A tryptophan one residue from the C-terminus marked the binding site on the target, a DUF3024 domain-containing protein from Paenibacillus. The binder was an antibody Fv, numbered sequentially along VH and VL.

Target: MDDFTKKRIQKIMDHYTENAVPEHVKSQMKISYKIRGNHVTLIEERQAFQSDKWVQLPVAQFRMDEKVWKVYWQDSKGKWYYIDDIDPNEDFETQLKIVDEGHNGMFWG

Starting Fv: VH: QVQLVQSGAEVKKPGSSVKVSCKASGGITTGNRNEYSWVRQAPGQGLEWMGGIIPILGSANYAQKFQGRVTITADESTSTAYMELSSLRSEDTAVYYCARLHLKHVDLVWGQGTTVTVSS VL: DIQMTQSPSSVSTSVGDRVTITCRASQDIKKALAWYQQKPGKAPKLLIYDADKLQSGVPSRFSGSGSGTDFTLTISTLQPEDFATYYCQQLFSPVMTFGGGTKVDIK

Predicted complex (target, then binder):
């Protein structure tokens, strides 16, 4: 992904991860992201009881392929699958919104 | 839409234990990131939070009052949470609810409640 | 555990009245507070989350306010279906304690 696109995605994800967690849960939950090549991984972090450790739980992965963003879901074994019923889209923020809203309970559950 | 269905009413003697189940259905996933909480209500009394579990984290959290008497578990393969209360006393007579919550989305679902009666 | 002190414990009131219920937390819980309505024989119904956000399908006569330790549920113009018991609950800690409840009865 080119440098302009990467910087734009970083700005979007910085804003999203700062604001996506409701105030009532910030003591128990964080949202973070990683960018590697053309992949943007959205991560939910939860604090285990009686621990200072935060467990990282990947939620979704956005993959750029020929100018469009495809959305992937991770199964219980850690394998990423393309989601057929989410159409590829040039607009990253559209794809992020679909994941944020949960897509019929597929994400965040 | 996710629904929570609890096991049926129980009549128990003092000193025994009860295990109430709570099965989630209608979801696309097992709901293993959601918190399954147990809340009870004695006749004419208020709501009392007992404990909860987030299945993917594997550990339960308990209110201090119930620590040592209650065990909360989850079976991801069946999308079922369980609450076991031991050393039952007459004051444990109550309706026991399970509730499912994801903290980010505040999508709260309640089970129908399970009446547990403890009598000699 | 965070203690939630709810007042009053009961109120006798009439249709059309304004009803105000308060909830106080033993420590700062930010806005991590929910309000519930419960009718006899039923599970609680969520009215307000995040202290002041109205749940979908809840009438606009219900409103919440507050932050930190002091919170208020207001019913602006009481309707016949609003006679019920109301509870607050904090979600700031993993031990998500309830207030003692406020019974709203017909005068």
């Amino acid at each position: 992904m080119d440098d302009f696109t990467k910087k734009r995605i970083q700005k979007i994800m910085d804003h999203y991860t700062e604001n996506a967690v409701p105030e009532h849960v910030k003591s128990q939950m964080k949202i973070s992201y990683k960018i590697r090549g053309n992949h943007v991984t959205l991560i939910e972090e939860r604090q285990a009881f009686q621990s200072d450790k935060w467990v990282q739980l990947p939620v979704a992965q956005f993959r750029m392929d020929e100018k469009v963003w495809k959305v992937y879901w991770q199964d219980s074994k850690g394998k990423w699958y393309y989601i057929d019923d989410i159409d590829p889209n040039e607009d990253f923020e559209t794809q992020l919104k679909i994941v944020d809203e949960g897509h019929n309970g597929m994400f965040w559950g | 839409q996710v629904q929570l269905v609890q096991s049926g009413a129980e009549v128990k003697k003092p000193g025994s234990s009860v295990k109430v189940s709570c099965k989630a259905s209608g979801g696309i996933t097992t709901g293993n990131r959601n918190e399954y909480s147990w809340v009870r209500q004695a006749p004419g009394q208020g709501l009392e939070w007992m404990g909860g579990i987030i299945p993917i984290l594997g550990s339960a959290n308990y209110a201090q009052k119930f620590q040592g008497r209650v065990t909360i578990t989850a079976d991801e393969s069946t999308s079922t949470a369980y609450m076991e209360l031991s050393s039952l006393r007459s004051e444990d007579t109550a309706v026991y609810y399970c509730a499912r919550l994801h903290l980010k989305h505040v999508d709260l679902v309640w089970g129908q409640g399970t009446t547990v009666t403890v009598s000699s | 555990d965070i203690q939630m002190t709810q007042s009053p414990s009961s109120v006798s009131t009439s249709v059309g009245d304004r009803v105000t219920i308060t909830c106080r937390a033993s420590q700062d819980i930010k806005k991590a507070l929910a309000w519930y309505q419960q009718k006899p024989g039923k599970a609680p119904k969520l009215l307000i989350y995040d202290a002041d956000k109205l749940q979908s399908g809840v009438p606009s006569r219900f409103s919440g306010s507050g932050s930190g330790t002091d919170f208020t549920l207001t019913i602006s113009t009481l309707q016949p279906e609003d006679f019920a018991t109301y509870y607050c609950q904090q979600l700031f800690s993993p031990v998500m304690t309830f207030g003692g409840g406020t019974k709203v009865d017909i005068k």

All structures and binding outcomes here were predicted, with no experimental measurements behind them.

Initially, VH R33, H102, K104 and H105 surrounded target W108, while VH CDR-H2 lay against target R46 and F49, and VL met target H24 and Q28. Each variant was built on the current lead, and its mutations were kept only if it took over.

## Variant 1

VH A60->L/L103->E was predicted to bind far worse than the starting Fv. No reliable pose emerged. VH L103 had packed against target V25, a hydrophobic contact that glutamate probably suited poorly, but enlarging VH A60 beside target F49 may also have contributed.

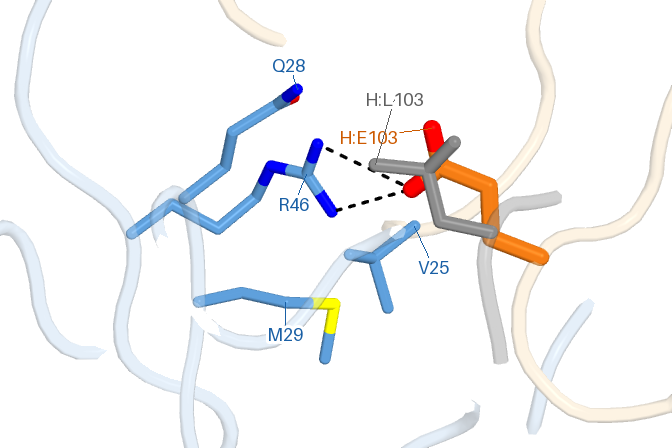
VH L103->E near target V25 and M29, with the old side chain gray, the new one orange and target residues blue. In every panel, a dashed line is a polar contact in that particular model; some don't hold up in repeat predictions, and the text doesn't count them.

## Variant 2

With VL A32->V in place, the binder appeared to fall far short of the current lead. The alanine had rested against target H24, and valine left the model without a credible pose. There may have been no room for a branched side chain.

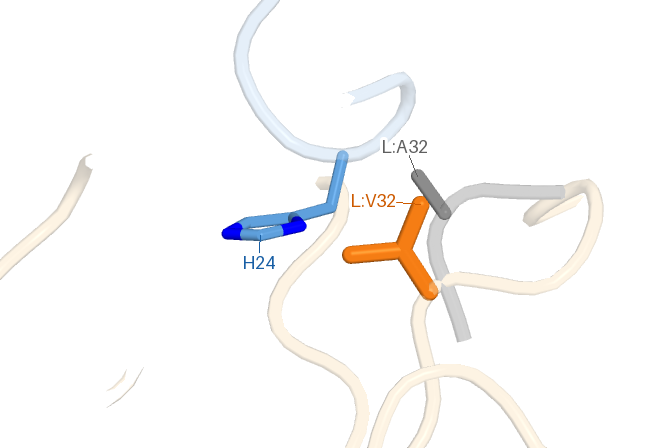
VL A32->V beside target H24.

## Variant 3

Logged VH I54->D/H105->M. Predicted affinity worsened. VH D54 turned a marginal contact with target R46 into a salt bridge, but VH R33 lost its own with target E44. VH M105 retained packing on target E101 and W108 without the histidine's hydrogen bond to the D100 backbone. The new charge pair apparently did not cover these losses.

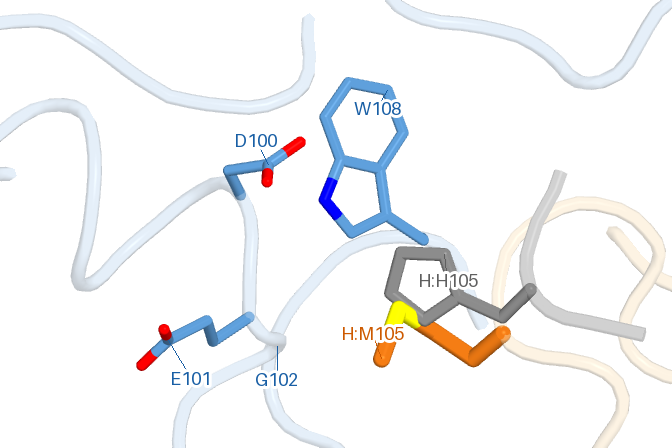
VH H105->M near target D100, E101 and W108.

## Variant 4

Introducing VH I54->T/L57->A with VL L91->A sharply lowered predicted affinity. No dependable pose remained. VH I54 had grazed target R46, VH L57 had packed on target R46 and V55, and the VL L91 backbone had bonded to target Q28. Shrinking all three plausibly removed too much hydrophobic support.

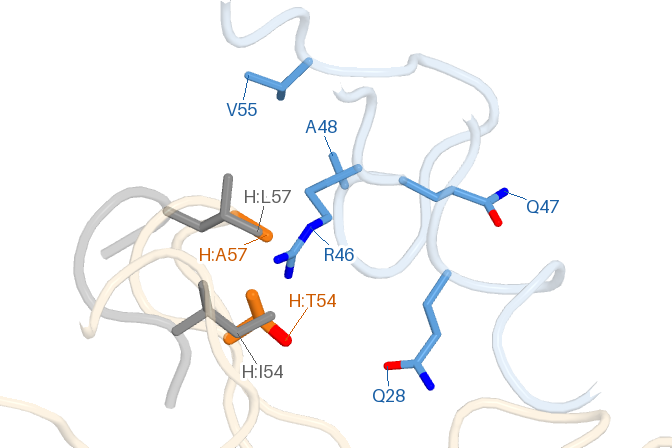
VH L57->A/I54->T near target R46, Q47 and V55.

## Variant 5

Set against the current lead, VH G31->R/L103->I was computed to be inferior. VH R31 reached the backbone of target P58 and Q74, well beyond glycine's faint contact with G109. VH I103 still packed on target V25 but lacked leucine's backbone hydrogen bond to H24. Neither mutation could be blamed individually.

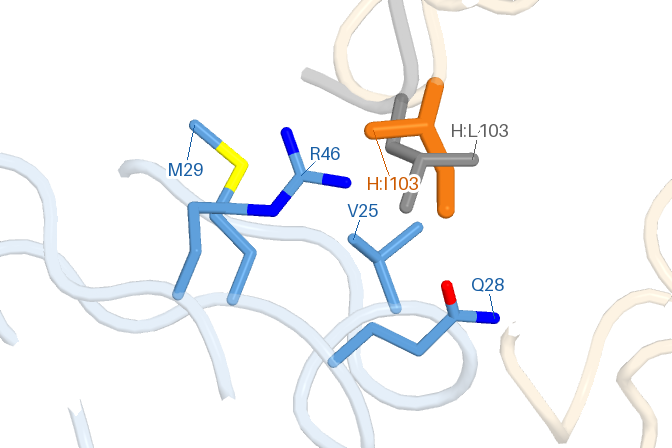
VH L103->I near target V25, Q28 and M29.

## Variant 6

According to the prediction, VH I54->F/S59->Y with VL M96->L made the binder worse at holding the target. The aromatics firmed up weak contacts: VH F54 packed on target R46, and VH Y59 on target F49, with hydrogen bonds to that loop's backbone. However, VH N61 lost target F49, and VL L96 gave up methionine's light contact with target Q28.

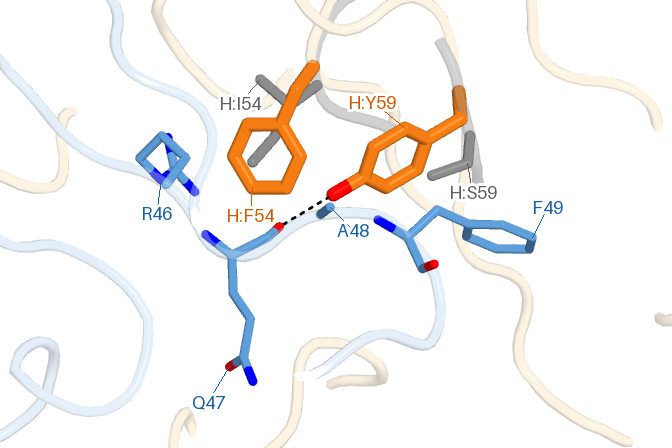
VH S59->Y/I54->F near target R46, Q47 and F49.

## Variant 7

VH N34->Y was a better predicted binder and became the current lead. Asparagine had only brushed target W108 and G109, whereas tyrosine packed on G109, perhaps because a flat ring fits well against glycine. VH K104 also gained a hydrogen bond to the target A20 backbone, while contacts around target H24 rearranged.

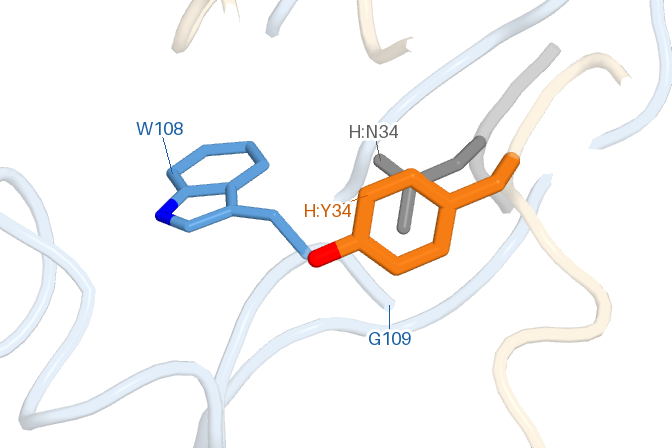
VH N34->Y beside target W108 and G109.

## Variant 8

With VH K104->I in place, the model outbound the current lead and replaced it. Lysine had formed a salt bridge with target D100 while lying against nonpolar V21, M29 and W108. Isoleucine packed on target I31 and W108, suggesting that a compact hydrophobe suited this patch better than a charge. The pose also shifted, bringing VH E35 into a hydrogen bond with target H24 and VH R33 near the like-charged target R46.

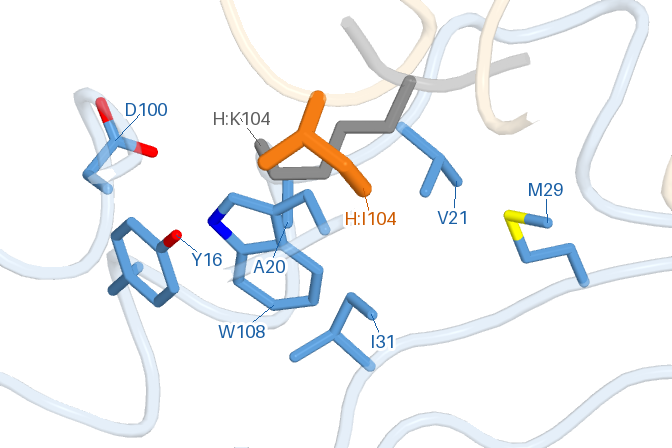
VH K104->I among target V21, M29, I31, D100 and W108.

## Variant 9

Logged VH R33->H. Predicted affinity held about level, so the mutation was not kept. Histidine exchanged the salt bridge with target E44 for a hydrogen bond, retained packing on W108 and added a bond to its backbone. Relief from repulsion by target R46 may have balanced the lost charge pair.

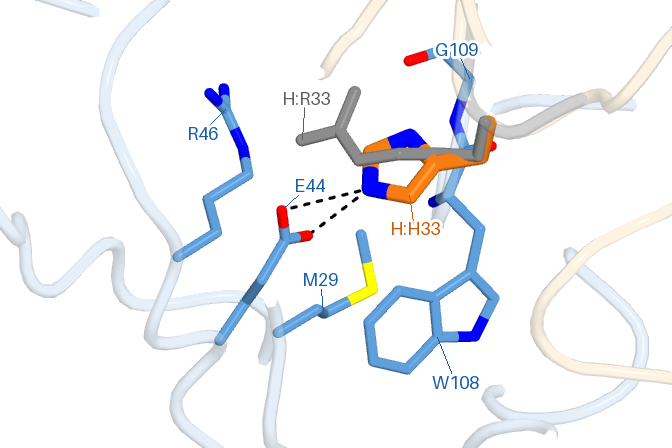
VH R33->H near target E44, R46, W108 and G109.

## Variant 10

Introducing VL M96->F lowered predicted affinity. Both side chains packed on target H24, but the backbone hydrogen bond from VL L91 to that histidine disappeared. The rigid ring may have disturbed its neighbours in this background.

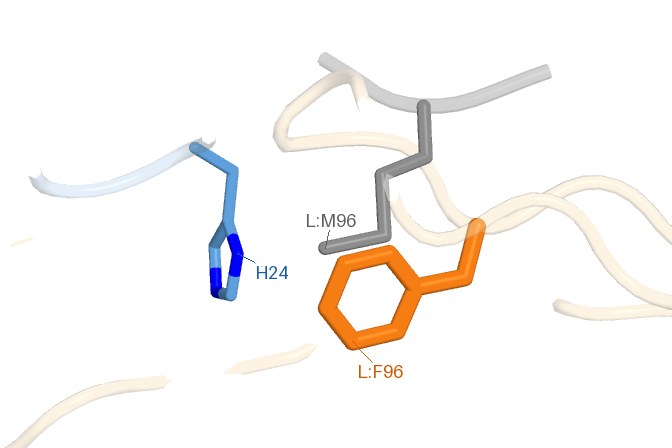
VL M96->F beside target H24.

## Variant 11

Against the current lead, VH I104->W was computed to be far inferior. Tryptophan kept isoleucine's contacts with target I31 and W108 and added V21, M29 and E44, while VL K30 lost target E23. The extra packing did not explain the drop, though the ring may have been too large for the patch.

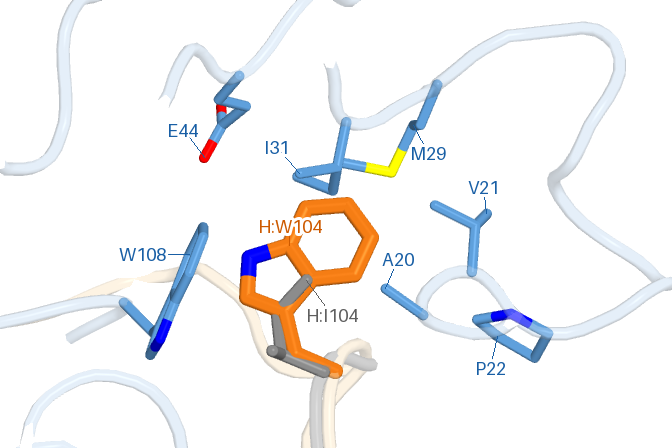
VH I104->W among target V21, M29, I31, E44 and W108.

## Variant 12

According to the prediction, VH R33->H/G58->Y/S59->T held the target better, and it became the current lead. VH H33 again bonded to target E44 and the W108 and G109 backbone. VH Y58 traded glycine's backbone bond to target Q50 for packing on F49, and VH T59 hydrogen-bonded to target Q28, which serine had only grazed. Since VH R33->H alone had been neutral, the gain probably required one or both CDR-H2 mutations.

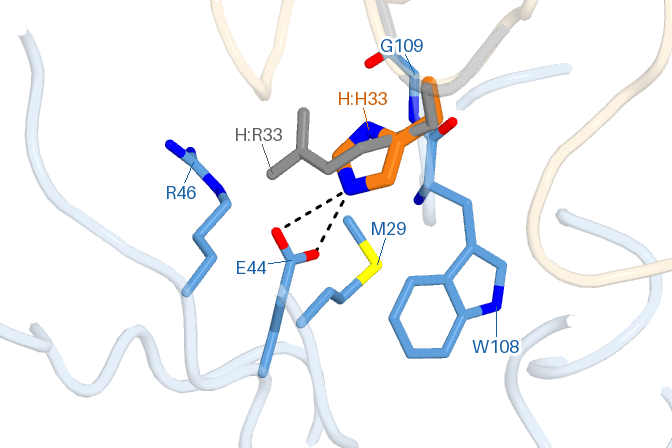
VH R33->H near target E44, R46, W108 and G109.

## Variant 13

VH L101->E with VL M96->F was predicted to bind about as well as the current lead, and was set aside. VH position 101 made no lasting target contact with either side chain, and VL F96 packed on target H24 as methionine had. The phenylalanine's earlier penalty therefore seemed to depend on context.

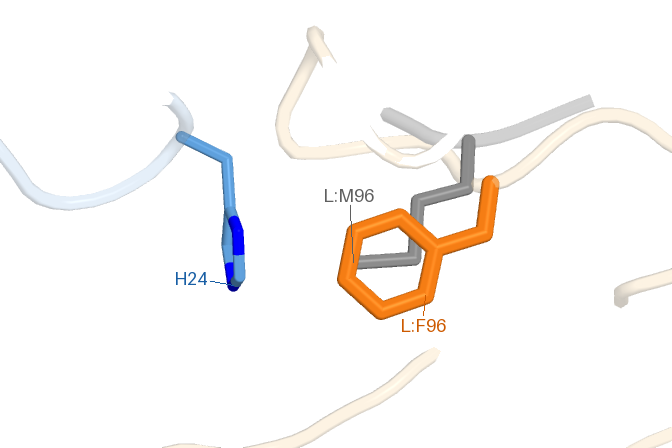
VL M96->F beside target H24.

## Variant 14

With VH E35->T/Y58->G and VL Q55->D in place, the model badly underperformed the current lead. The pose shifted. VH T35, shorter and uncharged, lost glutamate's hydrogen bond and packing with target H24, a plausible cause. VH G58 also gave up target F49, and VH T59 lost target Q28. VL position 55 stayed off the interface.

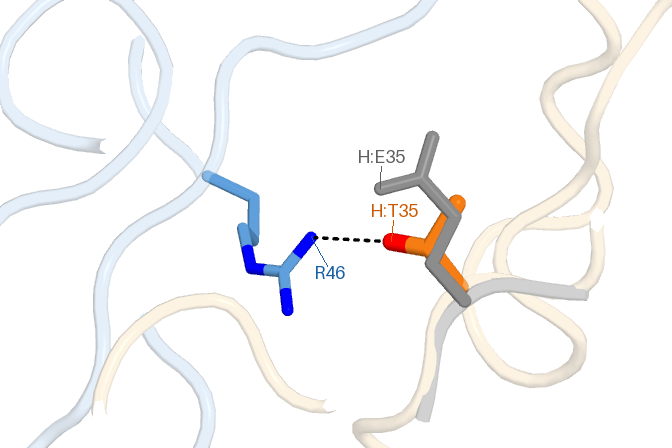
VH E35->T near target R46, with the old binder superimposed on the new pose.

## Variant 15

Logged VH Y58->G/H105->V. Predicted affinity improved, making this the current lead. Histidine had by then packed only on target E101, whereas VH V105 also reached W108. VH G58 surrendered target F49, but the VH L57 and G58 backbones regained their bonds to target Q50. VH L103 settled on target P22 and V25. The reversion to glycine was thus unlikely to explain the previous variant's drop by itself.

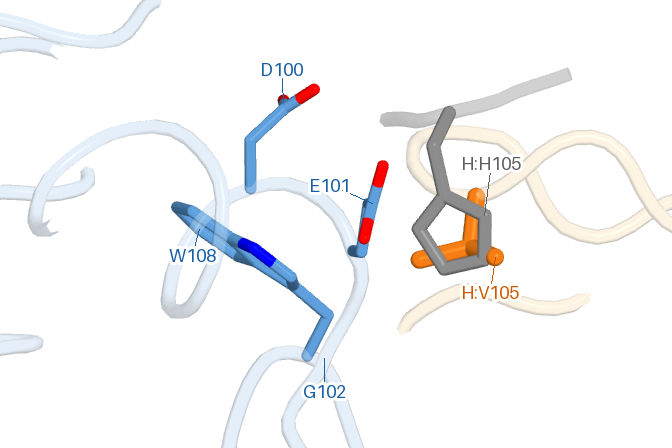
VH H105->V near target D100, E101 and W108.

## Variant 16

Introducing VH N32->Y/I56->G/L57->Q greatly reduced predicted affinity. VH Y32 kept the backbone bond to target G109 and added packing on R46. But VH G56 lost target R46, and VH Q57 barely reached Q28, where leucine had packed on target Q28, R46 and Q47. The pose moved and VH H33 lost target W108, consistent with the CDR-H2 hydrophobes bracing the interface.

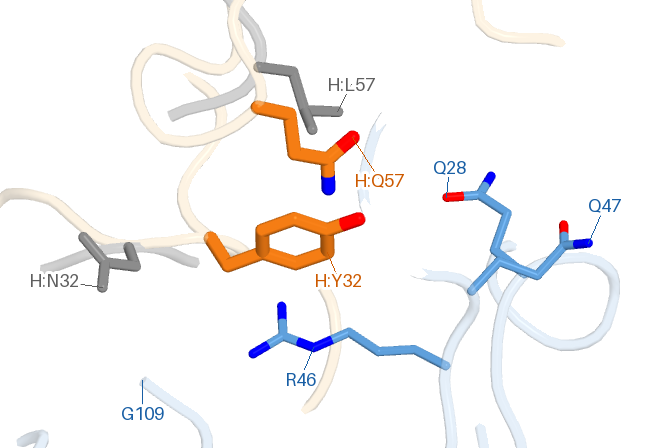
VH L57->Q/N32->Y near target Q28, R46, Q47 and G109, with the old binder superimposed on the new pose.

## What the predictions favored

Variant 15 was the best overall, with a confidently modelled interface and far better predicted binding than the start. It carried VH R33->H/N34->Y/S59->T/K104->I/H105->V, with VL unchanged.

Final Fv: VH: QVQLVQSGAEVKKPGSSVKVSCKASGGITTGNHYEYSWVRQAPGQGLEWMGGIIPILGTANYAQKFQGRVTITADESTSTAYMELSSLRSEDTAVYYCARLHLIVVDLVWGQGTTVTVSS VL: DIQMTQSPSSVSTSVGDRVTITCRASQDIKKALAWYQQKPGKAPKLLIYDADKLQSGVPSRFSGSGSGTDFTLTISTLQPEDFATYYCQQLFSPVMTFGGGTKVDIK

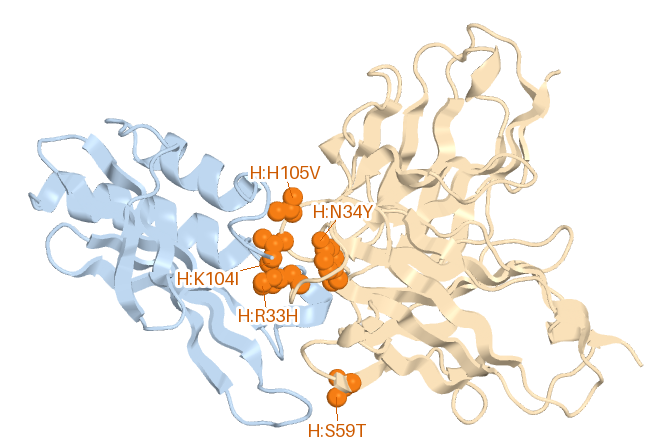
The final complex, with the target pale blue, the binder pale orange and side chains differing from the start as orange spheres.

The predictions favored enclosing target W108 with compact hydrophobes at VH 104 and 105, while VH H33 and H102 packed on it and bonded to its backbone. Tyrosine at VH 34 helped when introduced, although its target contact did not persist. Target P22 and V25 suited VH L103, and the R46–Q50 stretch suited hydrophobic VH I56 and L57 beside a glycine at VH 58. Target H24 was held by acidic VH E35, VL M96 and the VL L91 and F92 backbones, with VL K30 pairing with target E23.

The models disfavored tryptophan at VH 104, valine at VL 32, and combinations that shrank or polarized VH L57, shortened VH E35 or charged VH L103. Added salt bridges and bulk did not reliably improve predicted binding, so close fit appeared to matter more.